The target was a DUF5675 domain-containing protein.

Target sequence: MKQEPFLKLITKNIPSVGTFGELFVGGFKQAVSVEREWQDNEKNISCVPAGRYKLIPHYSEKFGHVYALDNEALGVTPFGPSQRTLIYIHSANFPHELQGCIAFGETYHPFEWGVSDSKLATNKIYDLIKEQNIDEIEIIRY

Starting minibinder sequence: SEKEALIEIKEESLEQLMAIVALTKAKMKKTKDPKEKERLEEFIEQVIDFHKDQMEIVKEIIGQ

The predicted pose of the binder on its target:
Amino acid sequence: MKQEPFLKLITKNIPSVGTFGELFVGGFKQAVSVEREWQDNEKNISCVPAGRYKLIPHYSEKFGHVYALDNEALGVTPFGPSQRTLIYIHSANFPHELQGCIAFGETYHPFEWGVSDSKLATNKIYDLIKEQNIDEIEIIRY
Amino acid sequence: SEKEALIEIKEESLEQLMAIVALTKAKMKKTKDPKEKERLEEFIEQVIDFHKDQMEIVKEIIGQ
């Protein structure tokens, strides 16, 4: 059987700023990323724990069609009960625009901590997820 | 192949770092506010350190 592709997200926490990283498929970089700083998995203020999450297609009234992260053992599910719910991949350029969700960018922002062109990059990742039947993201934090 | 992927990652990371530094330095030359100039200078230092660390981490993980 062929090994199915998955997203691999490799990040580093920048204290008092946010969490930044790079997204890979098959060892090839696809995007840069931005999340909230790690704050002990606290609802609405922290990025989610490192680990492997299923990607669940979901419709958000605010963001439209997105993907939700699901790993019950890590306390992150689309609808709960769990420590974290409604954690999506959606577009945003800066950490303060996220409440624990994950956004992608084409490049890191040139003047302040953030990413650039998040709508373009995130939509390309949505297309990649569909095209390759990707259903998981592995998040590695340093 | 993994070697090809690592070469591409290294080249892309260096190109992105060089672009950020160049753009930020250009903004520093146009900026008159001393506090903003200092922030941009500190940002460059932090970005360089971040890219160095991130490249080492990525090489370790992808190169496995």

Every structure and effect described here was predicted by computation, not measured.

With Q46E and I62Y, the binder's predicted affinity for the target rose. Glu46, on the binder's second helix, kept the glutamine's hydrogen bond to target Trp113, while Tyr62 lay against target Phe24 and Gly27 as the isoleucine had. A charged acceptor for the indole or a broader ring beside Phe24 may have helped, but the effects could not be separated. This candidate became the parent.

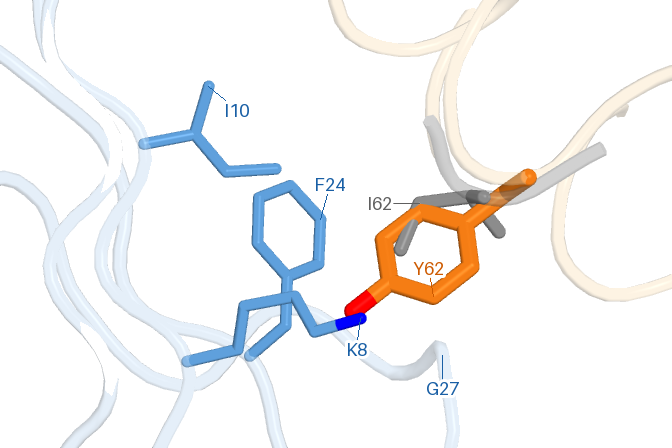
I62Y beside target Phe24 and Gly27, with the old side chain gray, the new one orange and target residues blue. Here and below, any dashes link polar atoms that lie close in one sampled model; the text counts only contacts that most of the models share.

Given E8L and Y62W, binding was expected to be greatly diminished. Binder position 8 only grazed target Phe28 before and after. Trp62 kept the tyrosine's partners and reached target Lys8, while binder Glu46 lost its packing against target Trp113. These small shifts did not explain so large a loss, and the parent was kept.

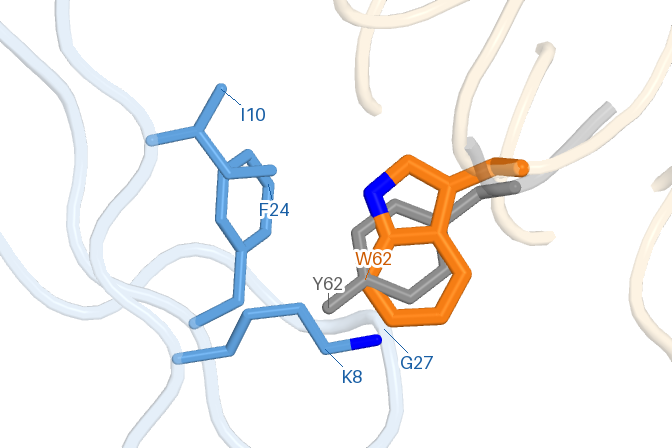
Y62W with target Lys8, Phe24 and Gly27.

When I61V was made, the binder was predicted to bind about equally well. The shorter side chain still touched target Ile10 but let go of Ile140. New packing by binder Ile57 and Tyr62 may have compensated. The mutation was not retained.

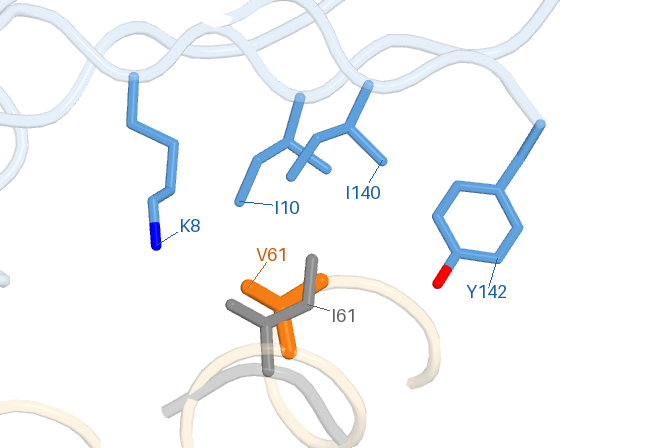
I61V with target Ile10, Ile140 and Tyr142.

With I61L and Y62W, modelled affinity fell, and the parent stood. Leu61 lost target Ile140, while Trp62 joined it against target Ile10. Both candidates carrying Trp62 had now lost ground, suggesting that an indole fitted this site less well than a phenol, although it was never tested alone.

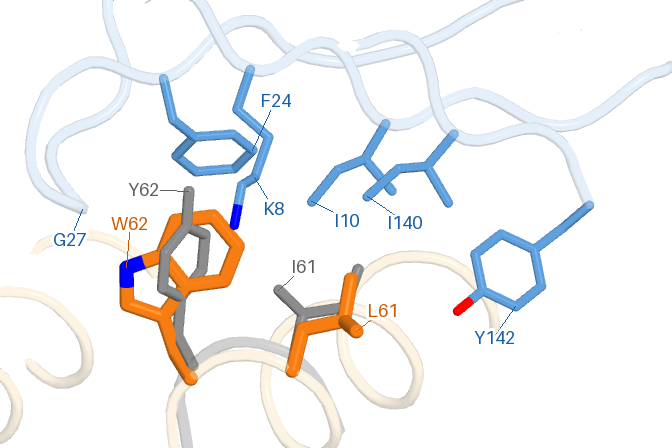
I61L and Y62W with target Ile10, Phe24, Gly27 and Ile140.

Given I9T, expected binding improved. On the binder's first helix, Ile9 had rested on target Phe24; threonine preserved that contact and also met target Lys29. Branched like isoleucine but smaller and partly polar, it plausibly suited a border between an aromatic ring and a charged residue. This candidate became the parent.

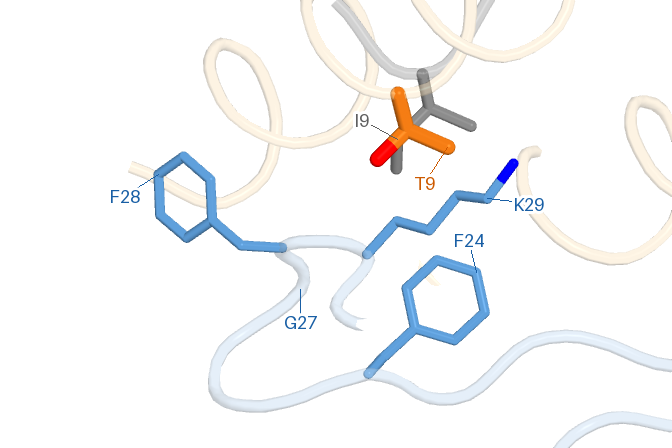
I9T with target Phe24 and Lys29.

When F50M was made, the candidate was predicted to bind about as well as the parent, which was kept. Binder Phe50 had nestled among target Lys12, Ile14, Phe20, Tyr108 and Trp113, and methionine retained all but Lys12. A flexible hydrophobic chain could apparently stand in for the ring.

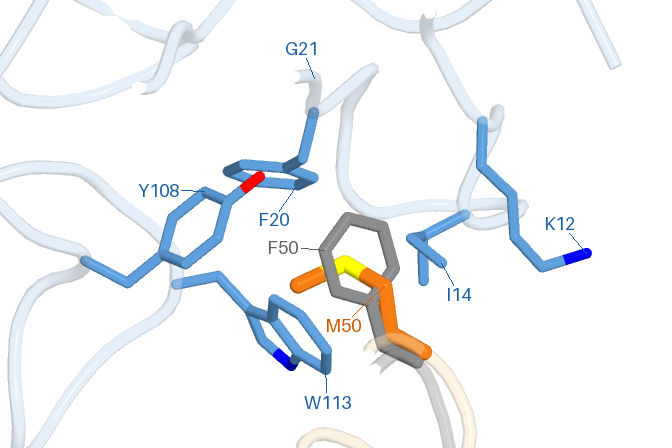
F50M among target Lys12, Ile14, Phe20, Tyr108 and Trp113.

With F50Y, computed affinity dropped. Tyrosine kept the phenylalanine's neighbours and added a hydrogen bond to target Tyr108. Despite other gains along the first helix, binder Val58 and Tyr62 lost target Phe24, and binder Gln54 lost its bond to the target backbone. The hydroxyl may have been costly to bury or may have displaced the second helix. The mutation was discarded.

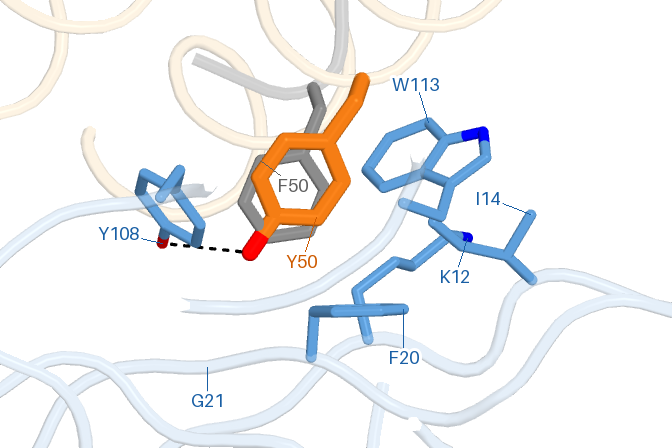
F50Y among target Ile14, Phe20, Tyr108 and Trp113.

Given Q54S, binding was expected to weaken. Binder Gln54 had hydrogen-bonded to the backbone of target Ile10, whereas serine made no lasting contact, probably being too short to reach that strand. The parent was unchanged.

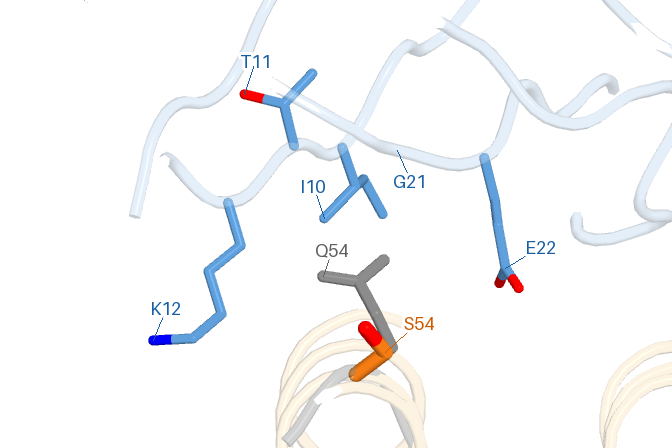
Q54S with target Ile10, Thr11 and Glu22.

When Q16D and I20T were made, predicted binding was much the same. Asp16 gave up the glutamine's contact with target Thr107 and its hydrogen bond to the Tyr108 backbone, forming a salt bridge with target Lys29 instead. Thr20 kept target Pro110 but lost Tyr108. The new charge pair may have offset the reduced contact with this loop. Neither mutation was carried forward.

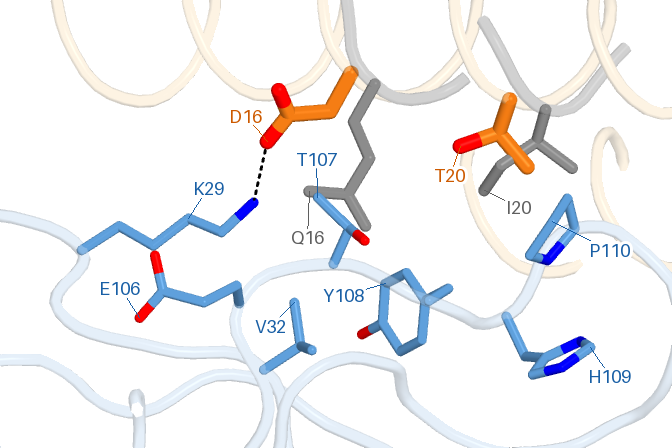
Q16D and I20T with target Lys29, Thr107, Tyr108 and Pro110.

With S13N and I61V, predicted affinity increased. Binder Ser13 had hydrogen-bonded to target Lys29; asparagine, whose amide both donates and accepts, bonded to Glu22 as well. Val61 touched target Ile10, Ile140 and Tyr142, where this parent's isoleucine had met only Ile10. The earlier neutrality of I61V pointed toward Asn13, but valine packed differently here, so the credit remained uncertain. Both mutations entered the parent.

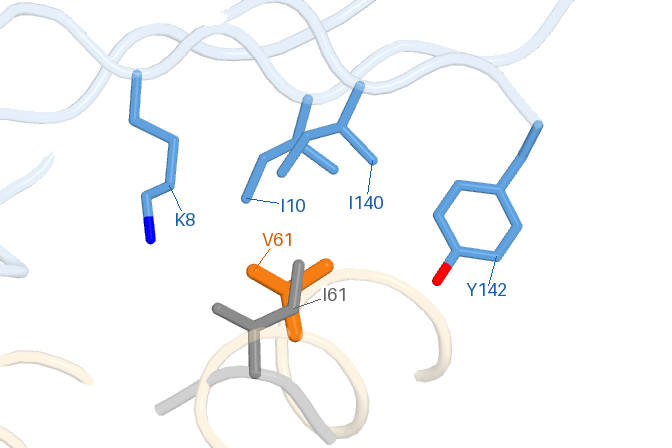
I61V with target Ile10, Ile140 and Tyr142.

Given V47M and Q54F, modelled binding improved. Binder Val47 had only brushed target Trp113, whereas the longer methionine lay against both Tyr108 and Trp113. Phe54 exchanged the glutamine's backbone hydrogen bond for packing across target Ile10, Thr11, Gly21 and Glu22. The added burial at one or both sites apparently outweighed the polar losses, which included the salt bridge from binder Asp53 to target Lys12. This candidate became the parent.

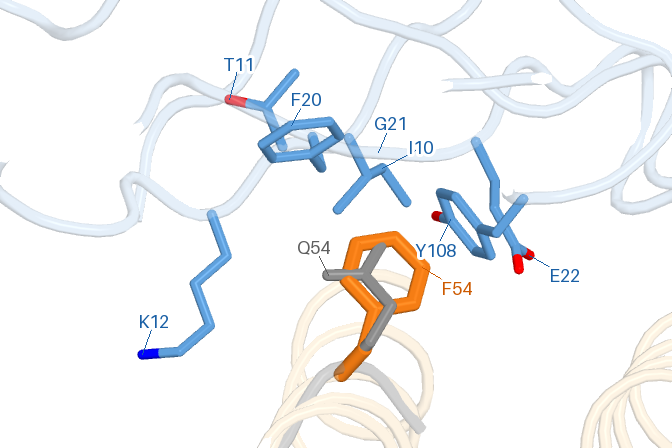
Q54F with target Ile10, Thr11, Gly21 and Glu22.

When P34K and E60K were made, the binder was expected to bind about equally well. Binder position 34 had no stable contact with the target in either form. Lys60 still leaned on target Tyr142 but lacked the glutamate's hydrogen bond, which therefore seemed dispensable. The parent was retained.

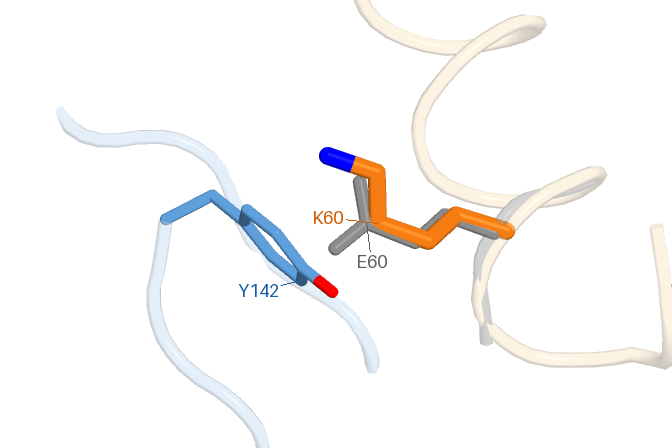
E60K beside target Tyr142.

With E12Y and F54G, computed affinity declined. Binder Tyr12 settled against target Lys29, which the glutamate had scarcely reached, but Gly54 surrendered the ring's packing and merely skimmed target Glu22. An emptied site and glycine's poor helix propensity were likely causes, consistent with the earlier serine result, though neither mutation was isolated. Both were dropped.

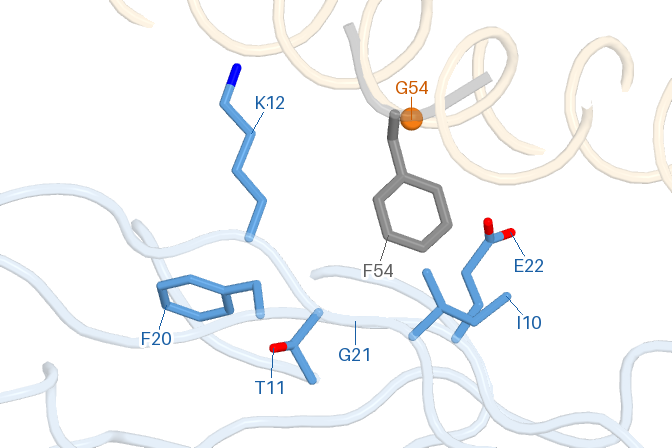
F54G with target Ile10, Thr11, Gly21 and Glu22.

Given Q16K and K27T, expected binding was diminished, and the parent stood. Lys16 stayed on target Thr107 but traded a hydrogen bond to target Lys29 for one to the Glu106 backbone. Thr27 still touched target Phe111, while binder Met47 lost target Trp113. Positive charge near Lys29 or a shorter chain over Phe111 could have been responsible.

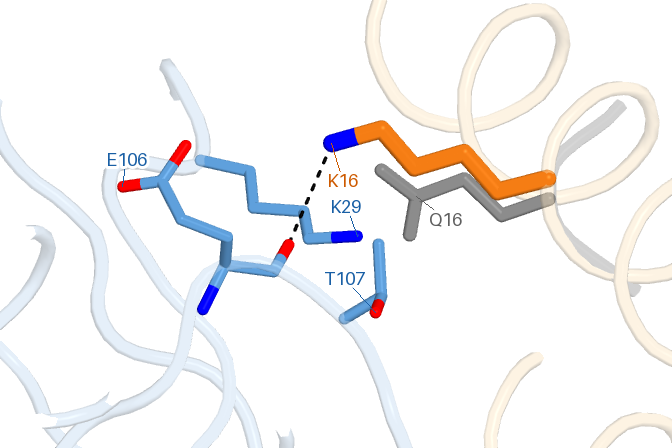
Q16K with target Lys29, Glu106 and Thr107.

When A5H and T9E were made, the binder was predicted to bind worse. His5 kept the alanine's contacts with target Gly27 and Phe28 and hydrogen-bonded to the Gly27 backbone. Glu9 bonded to the backbone of target Lys29 but left Phe24. The new bonds perhaps failed to repay the lost packing and the cost of stripping water from polar groups. The candidate was set aside.

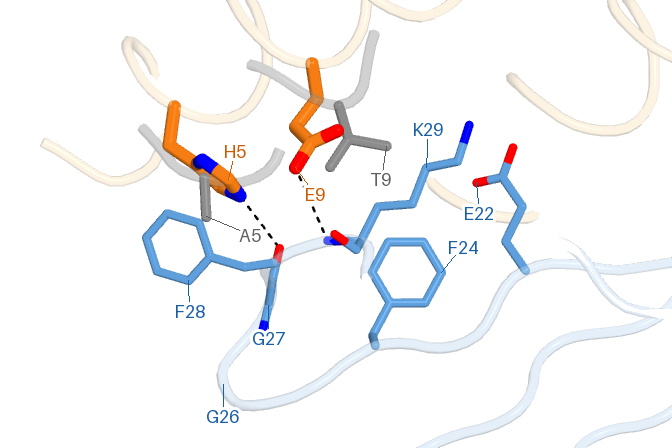
A5H and T9E with target Phe24, Gly27, Phe28 and Lys29.

With A5L and V61S, modelled affinity stayed about where it was. Leu5 covered target Gly27 and Phe28 as alanine had, while Ser61 lost target Ile140 and Tyr142 and only grazed Lys8 and Ile10. Either the valine's packing mattered little, or the leucine and a new bond from binder Tyr62 to the target Gly27 backbone compensated. Neither mutation was kept.

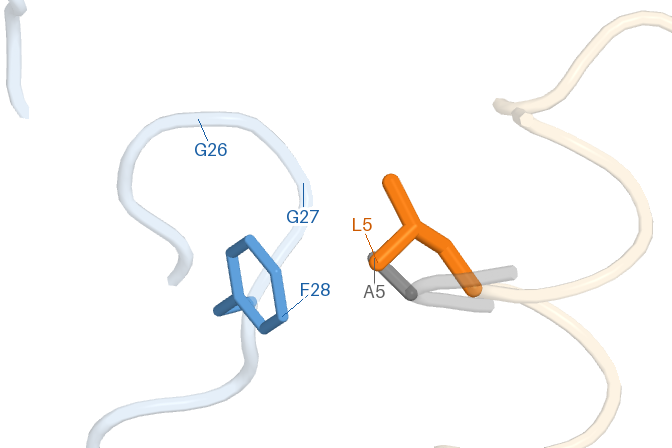
A5L with target Gly26, Gly27 and Phe28.

The best design overall was the candidate that introduced V47M and Q54F, which also carried I9T, S13N, Q46E, I61V and I62Y. It was predicted to bind far better than the starting design, and its interface was modelled with confidence.

Final sequence: SEKEALIETKEENLEQLMAIVALTKAKMKKTKDPKEKERLEEFIEEMIDFHKDFMEIVKEVYGQ

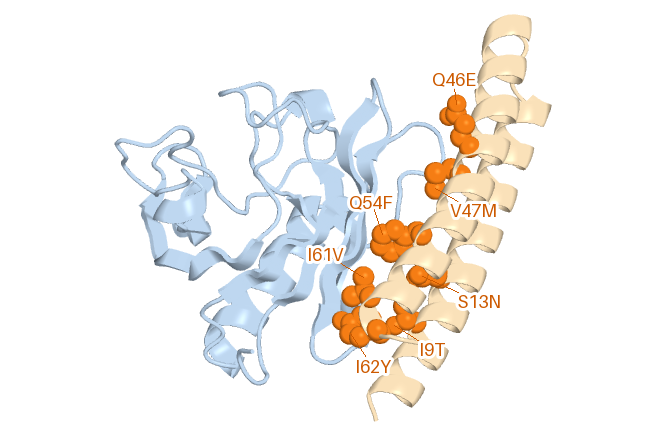
The final complex, with the target pale blue, the binder pale orange and side chains that differ from the start as orange spheres.

Taken together, the predictions favored a hydrophobic core on the binder's second helix: phenylalanine or methionine at 50 among target Ile14, Phe20, Tyr108 and Trp113, flanked by Met47 against the loop aromatics and Phe54 across the target's strands. Binder Phe43, never varied, covered the target loop from Pro110 to Trp113. Toward the helix end, the favored design placed Val61 by target Ile10 and Tyr62 by target Phe24, although position 61 tolerated some change.

Around this core, the predictions favored modest, uncharged polar residues near target Lys29, with binder Thr9 also touching Phe24 and binder Asn13 also bonding to Glu22, while an acceptor at binder position 46 met target Trp113. They disfavored tyrosine at binder position 50 and very small residues at 54. On the weaker evidence of paired mutations, they also disfavored tryptophan at 62, Lys16 with Thr27, and His5 with Glu9. An added hydrogen bond was no guarantee of better predicted binding, particularly when nonpolar packing was lost along with it.